Nanobody variants against ribosomal protein bS16

The target is small ribosomal subunit protein bS16 from Planctomycetota: MVRLRFKRFGRTHKPFYRLCAIDQRAPRDGAAIEELGWYDPTQQDPEKQTSLDVERIRHWVGTGAQPSETVSDLLVREGVLDKKTRKLVKG

The starting nanobody, numbered sequentially along its chain, is: QVQLVESGGGSVQAGGSLRLSCAASGSTESIYAMGWFRQAPGKEREGVAALKPKSGKTYYADSVKGRFTVSLDNAKNTVYLQMNSLKPEDTALYYCAARTRTGGDLLDPRPYNYWGQGTQVTVSA

All structures and binding outcomes here come from computation, and none has been measured.

The first variant makes three swaps in the binder's CDR3 loop: Arg101Lys, Gly103Ser and Asn113Asp. Arg101 hydrogen-bonds to the target's Ser51, while Gly103 grazes its Glu47 and Thr50, and Asn113 its Glu55. Predicted affinity is far lower, with no reliable bound structure. Lysine may miss arginine's hydrogen bonds, or aspartate may repel Glu55, but the effects cannot be separated.

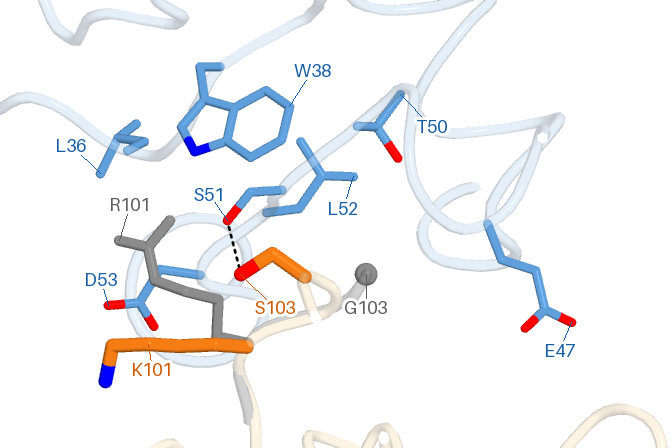
Arg101Lys and Gly103Ser near the target's Glu47, Thr50 and Ser51, with old side chains gray, new ones orange and target residues blue. These views use one predicted model apiece and draw its polar contacts as dashes; the discussion ignores those that don't recur across predictions.

The starting design remains the parent sequence, the best so far and the base for each variant. Ser27Arg changes a CDR1 residue with no lasting target contact. It is expected to reduce affinity sharply, and the binder's placement becomes uncertain. With no contact to lose, the cause is unclear, though repulsion from the target's Arg58 is conceivable.

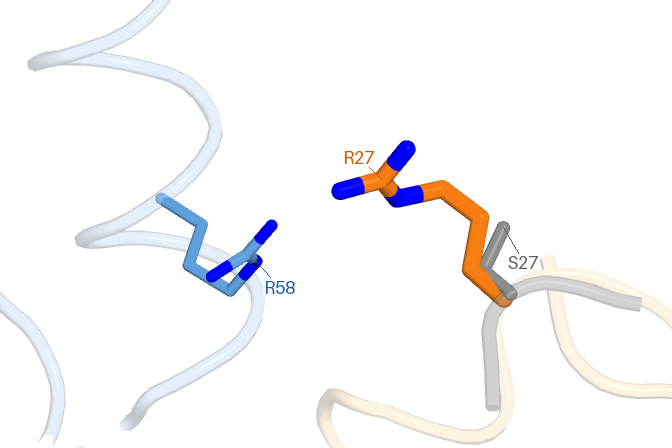
Ser27Arg and the target's Arg58.

In CDR2, Pro53Ala replaces a residue that stays off the target, and Lys54Arg one that just brushes the target's Gly79. Predicted affinity is higher, so this becomes the parent sequence. Ala53 still makes no contact, while Arg54 lies against Gly79 and hydrogen-bonds to its backbone. Arginine's longer reach plausibly helps, although removing proline could also relax the loop.

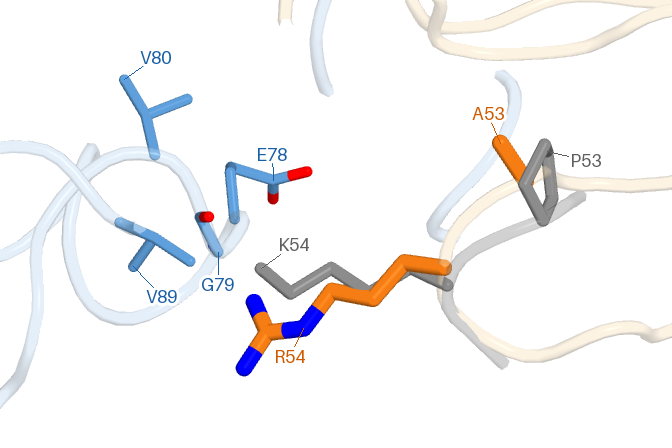
Lys54Arg and Pro53Ala by the target's Glu78, Gly79 and Val80.

Next come Ser30Tyr in CDR1 and Thr100Ile and Thr102Tyr in CDR3. Ser30 and Thr100 rest against the target's Glu55, and the backbones of Thr100 and Thr102 hydrogen-bond to its Val54 and Leu52, respectively. Predicted affinity falls steeply, and no dependable complex emerges. Larger side chains may hold the paired backbones apart.

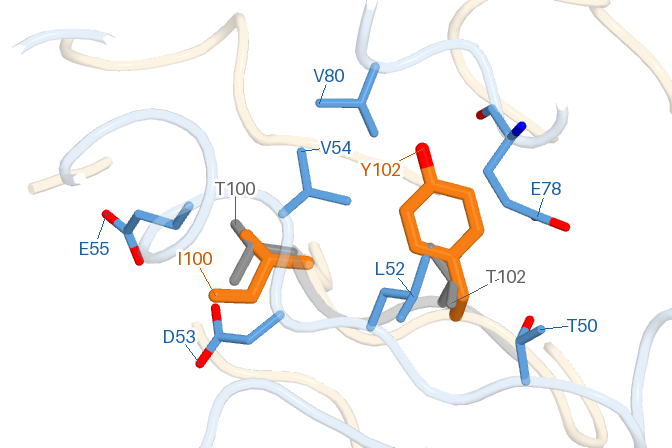
Thr102Tyr and Thr100Ile beside the target's Leu52, Val54 and Glu55.

Ser30Tyr alone tests the serine next to Glu55, in a target helix. This is expected to reduce affinity greatly, again without a trustworthy structure. The ring probably lacks room there, and this swap could be enough to account for the previous result.

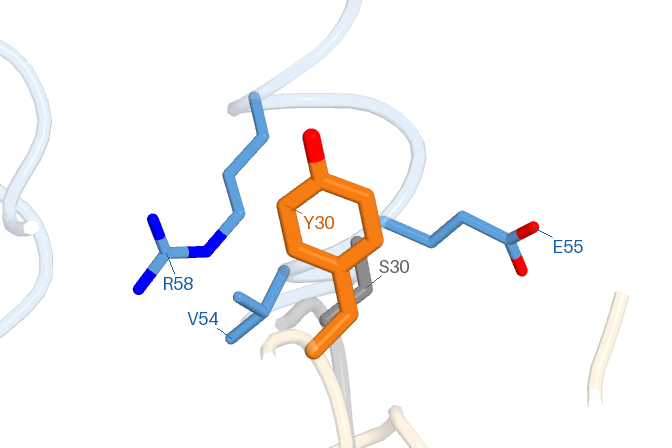
Ser30Tyr near the target's Val54, Glu55 and Arg58.

Ser30Thr, Thr100Glu and Gly103Tyr alter both of those neighbors of Glu55, plus the glycine skimming the target's Glu47 and Thr50. Predicted affinity is much lower, and the binding geometry is unresolved. Glutamate would put like charges together, and tyrosine may crowd the loop, but neither is tested alone.

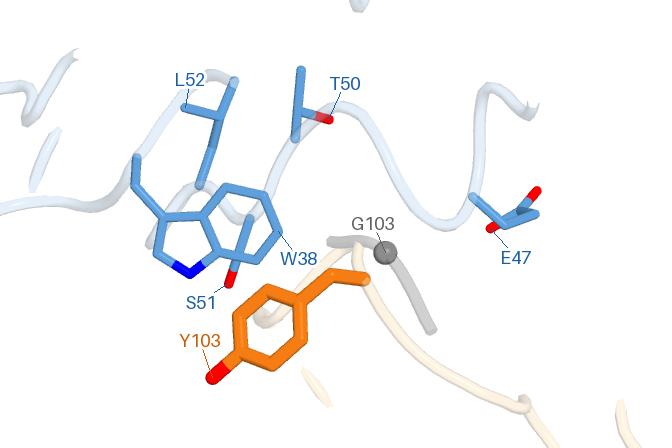
Gly103Tyr by the target's Trp38, Glu47 and Thr50.

Thr102Ser removes a methyl group from the residue hydrogen-bonded to the backbone of Leu52, in a target strand. The swap is expected to reduce affinity. Serine keeps that bonding and adds a backbone hydrogen bond to Ser51, while the binder's Tyr59 bonds to Glu47 and its Arg101 settles against Asp53. These gains do not explain the decline; perhaps threonine's branched side chain better holds the extended shape that strand pairing needs.

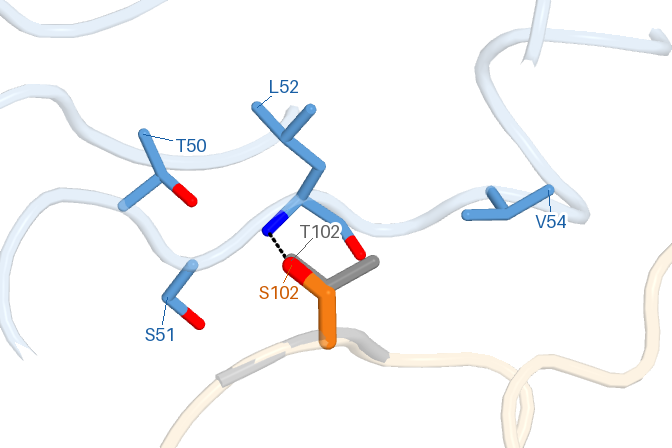
Thr102Ser alongside the target's Thr50, Ser51 and Leu52.

Arg54Ser and Thr100Phe change the binder's contact with Gly79 and its contact with Val54 and Glu55. Predicted affinity drops a long way, leaving no credible bound arrangement. Serine is probably too short to reach Gly79, and phenylalanine may be too large beside Glu55.

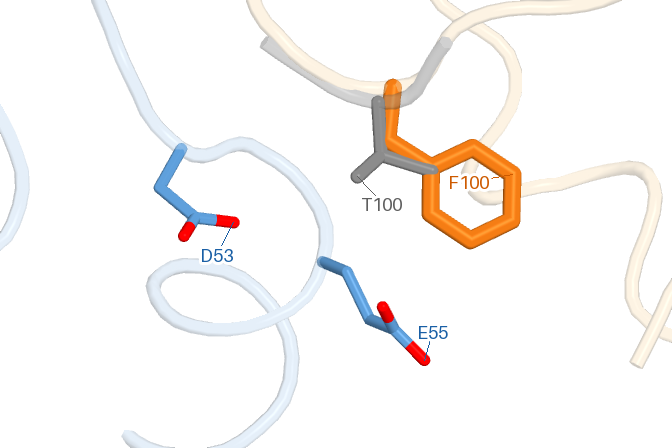
Thr100Phe near the target's Asp53 and Glu55.

Lys52Tyr in CDR2 is combined with Arg101Met and Gly104Tyr in CDR3. Lys52 forms a salt bridge with the target's Glu47, and Gly104 pairs with that residue's backbone. Arg101 bonds to Ser51 and, in this parent sequence, forms a salt bridge with Asp53. Together the swaps are expected to reduce affinity severely, and the complex is poorly defined. Removing positive charges that face an acidic surface is a likely contributor.

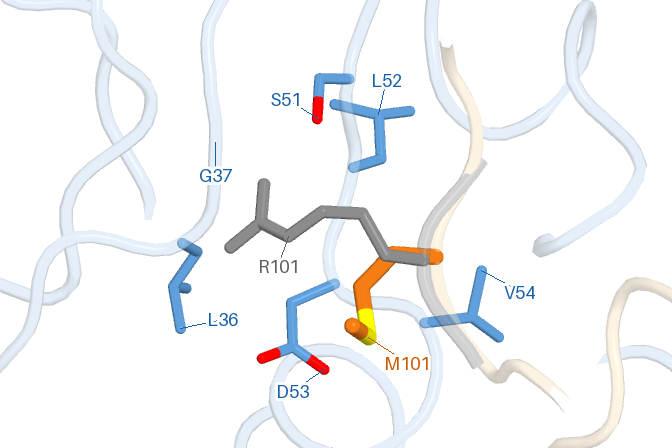
Arg101Met by the target's Ser51, Leu52 and Asp53.

Thr100Val exchanges a hydroxyl for a methyl group in the residue that pairs with the target's Val54 and leans on Glu55. Predicted affinity is lower. Valine keeps both interactions, but the binder's Tyr114 no longer packs against Glu55. Since the two side chains are similar in shape, the site seems to prefer threonine's polarity.

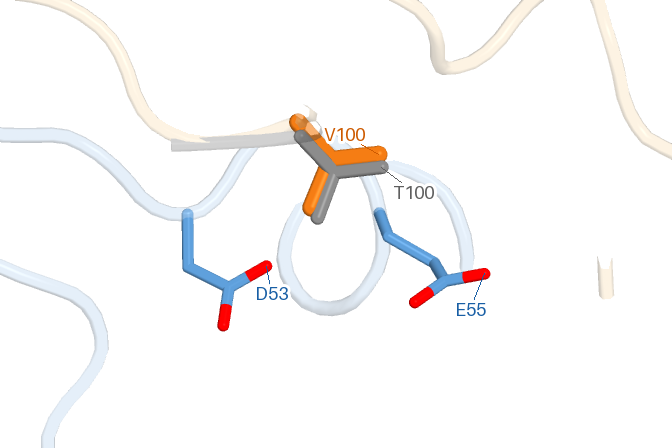
Thr100Val beside the target's Asp53 and Glu55.

Ser30Leu, Thr100Ile and Tyr114Leu all change residues touching the target's Glu55, to which Tyr114 of CDR3 also hydrogen-bonds. Here predicted affinity is far lower, and no binding mode stands out. Surrounding a carboxylate with hydrocarbon probably takes away its water without supplying polar partners.

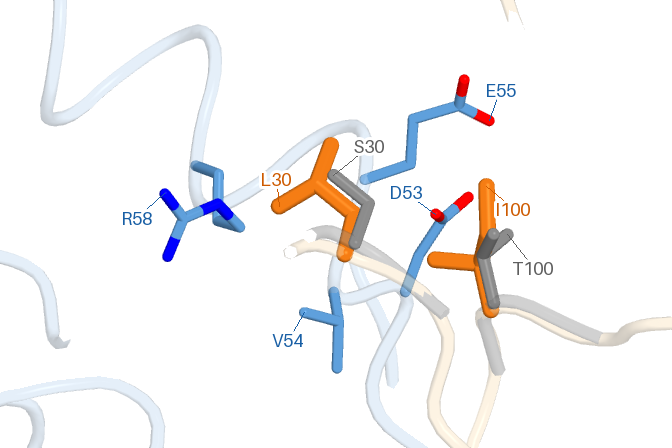
Thr100Ile and Ser30Leu around the target's Val54, Glu55 and Arg58.

Within CDR3, Gly104Ser changes the backbone partner of Glu47, Asn113Gln a marginal neighbor of Glu55, and Tyr114Phe a hydrogen-bond partner of Glu55. Modest as they look, they are expected to reduce affinity substantially, with no convincing complex. Phenylalanine lacks the bonding hydroxyl, and serine may resist a backbone shape that glycine allows.

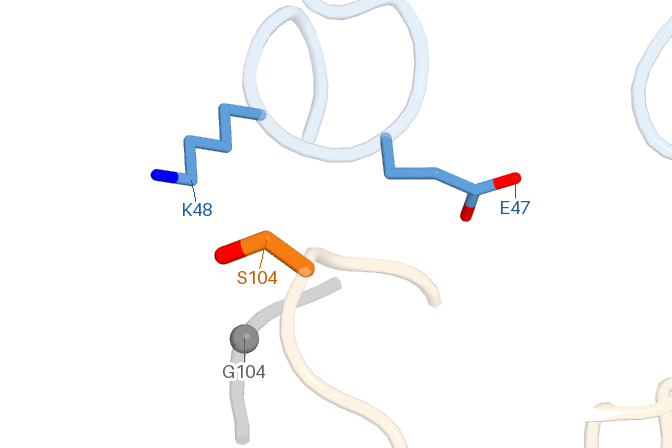
Gly104Ser near the target's Glu47 and Lys48.

Ala33Met, at a CDR1 position without regular target contact, joins Thr102Ser and Gly104Val, whose original residues pair with the target's Leu52 and Glu47. Predicted affinity is much lower, and the binder finds no clear placement. Thr102Ser alone was milder, so the other swaps probably add to the loss, perhaps through valine distorting the loop.

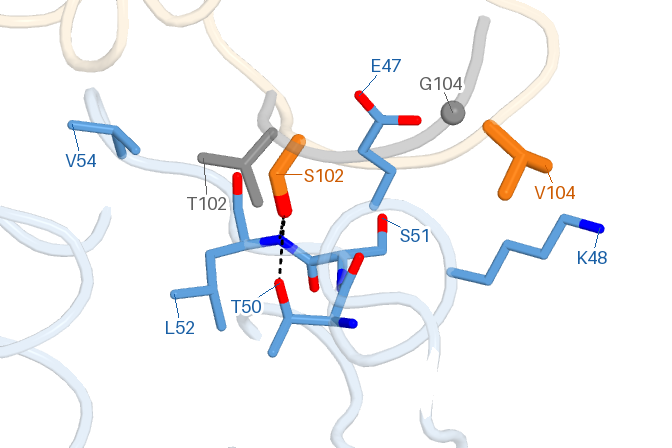
Thr102Ser and Gly104Val along the target's Glu47, Ser51 and Leu52.

Arg54Leu and Thr102Tyr replace the residues hydrogen-bonded to the target's backbone at Gly79 and Leu52. The pair is expected to reduce affinity markedly, and the structure is too uncertain to read. Leucine's side chain cannot hydrogen-bond, and tyrosine may not fit against the strand.

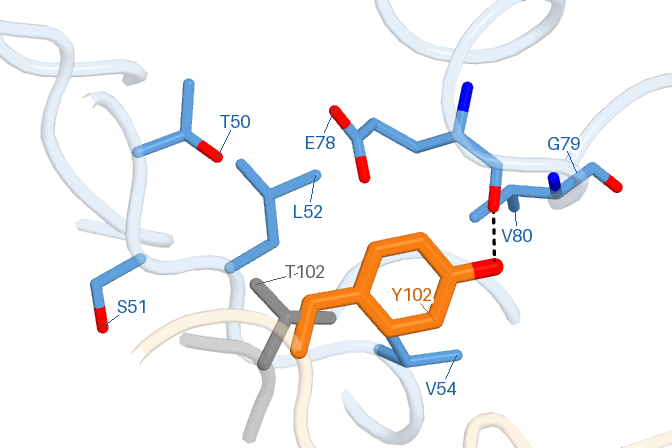
Thr102Tyr among the target's Leu52, Val54 and Val80.

Tyr32Ile changes a CDR1 residue that now only skims Glu47. It comes with Arg101Lys, at the partner of Ser51 and Asp53, and Thr102Ser, at the partner of Leu52. Predicted affinity is lower. Ile32 meets the target's Val54, and Ser102 bonds as it did alone. Lys101 touches Asp53 but loses the salt bridge and the Ser51 hydrogen bond, suggesting that charge cannot replace arginine's geometry, though Thr102Ser could itself explain the decline.

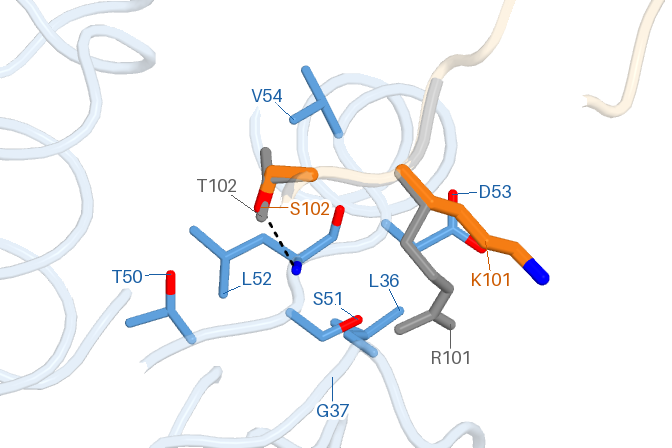
Thr102Ser and Arg101Lys by the target's Ser51, Leu52 and Asp53.

Ser27Arg, Arg54Tyr and Leu107Met span all three CDRs, and of the old residues only Arg54 holds the target, at Gly79. The combination is expected to enhance affinity and becomes the parent sequence. Tyr54 gives up the hydrogen bond but spreads over the target's Val54, Gly79, Val89 and Lys90. The binder's Tyr32 now packs against Val54 and bonds to Glu78, and framework Asn74 bonds to Lys90, while Tyr114 loosens from Glu55. An aromatic ring plausibly suits this largely nonpolar patch, but no swap is isolated. Arg27 and Met107 make no lasting contact, and why Ser27Arg is tolerated here, unlike earlier, is unexplained.

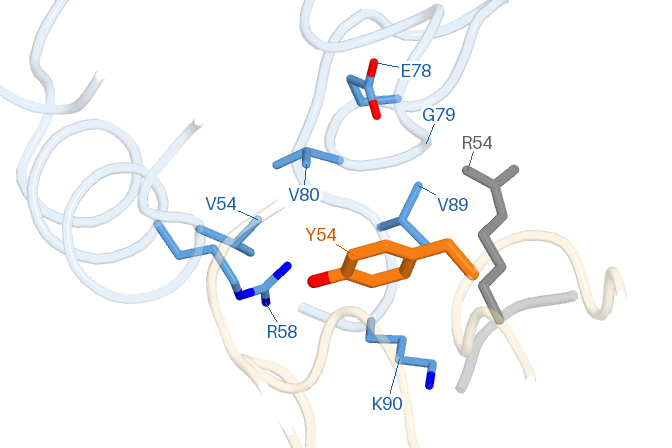
Arg54Tyr among the target's Val54, Gly79, Val89 and Lys90.

Leu106Trp changes a CDR3 residue with no persistent hold on the target. Predicted affinity is higher, and the swap is carried forward. Trp106 lies against the target's Glu47 and hydrogen-bonds to it, and the binder's Lys57 gains a salt bridge to the same glutamate. The indole likely suits it by offering both a broad surface and an NH donor.

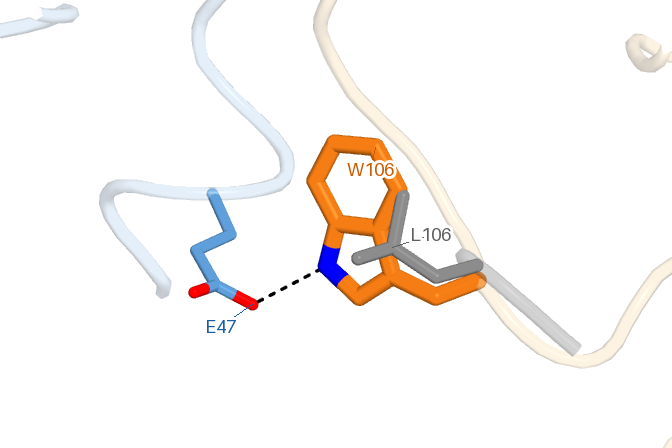
Leu106Trp and the target's Glu47.

Ser30Tyr, Tyr32Lys and Tyr114Glu follow. Ser30 rests on Glu55, Tyr114 now has only slight contact there, and Tyr32 packs against Val54 and Glu78, bonding to the latter's side chain and backbone. Predicted affinity is far lower, with no settled structure. Ser30Tyr alone was costly in an earlier parent sequence, so the other swaps are hard to judge, although Glu114 could repel Glu55.

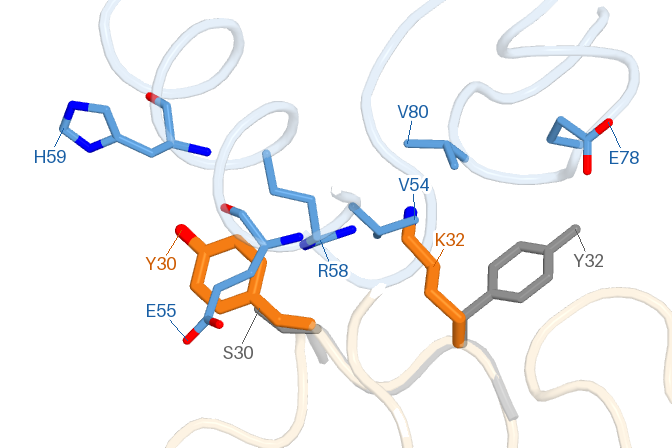
Tyr32Lys and Ser30Tyr near the target's Val54, Glu55 and Glu78.

Ser30Arg and Tyr32Trp change the same CDR1 contacts, with Glu55 and with Val54 and Glu78. They are expected to reduce affinity greatly, and the complex cannot be modelled reliably. Arginine could complement Glu55 but may be too bulky, while tryptophan lacks the hydroxyl that probably engages Glu78.

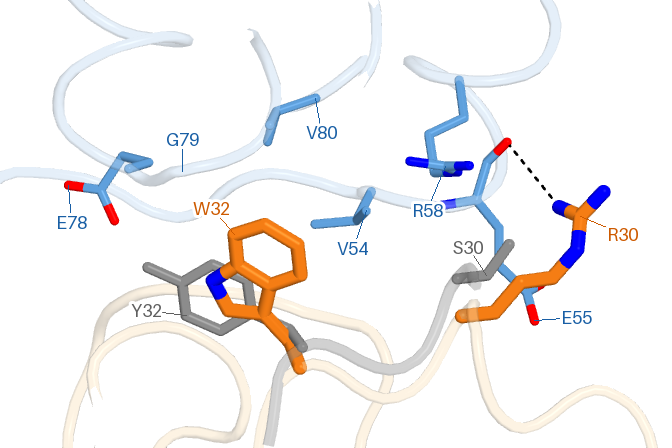
Ser30Arg and Tyr32Trp by the target's Glu55, Arg58 and Glu78.

The best design overall is the Leu106Trp variant, which differs from the start by Ser27Arg, Pro53Ala, Lys54Tyr, Leu106Trp and Leu107Met. Its modelled interface is well defined, and its predicted affinity is far higher than the starting design's.

Its sequence is: QVQLVESGGGSVQAGGSLRLSCAASGRTESIYAMGWFRQAPGKEREGVAALKAYSGKTYYADSVKGRFTVSLDNAKNTVYLQMNSLKPEDTALYYCAARTRTGGDWMDPRPYNYWGQGTQVTVSA

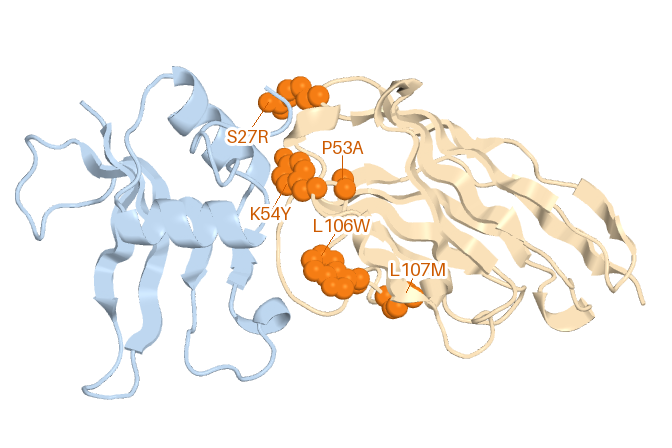
The final complex, with the target pale blue, the binder pale orange and side chains that differ from the start as orange spheres.

The predictions favor a binder whose CDR3 pairs its backbone with the target's Glu47, Leu52 and Val54. That means keeping threonine at 100 and 102, and probably glycine at 104 and arginine at 101, facing Ser51 and Asp53. The target's Glu47 favors positive charges and hydrogen-bond donors, supplied by Lys52, Lys57, Tyr59 and Trp106. Its patch around Val54, Glu78, Gly79, Val80 and Lys90 suits tyrosines at binder positions 32 and 54, supported by Asn74. Its Glu55 favors small polar neighbors, Ser30 and Thr100, with the binder's Glu29 resting on nearby Arg58.

The predictions disfavor bulk at position 30 and even conservative swaps at 100 and 102. With less certainty, because these swaps came in groups, they also argue against acidic residues near Glu55, side chains in place of the CDR3 glycines, and loss of the positive charges facing Glu47 and Asp53.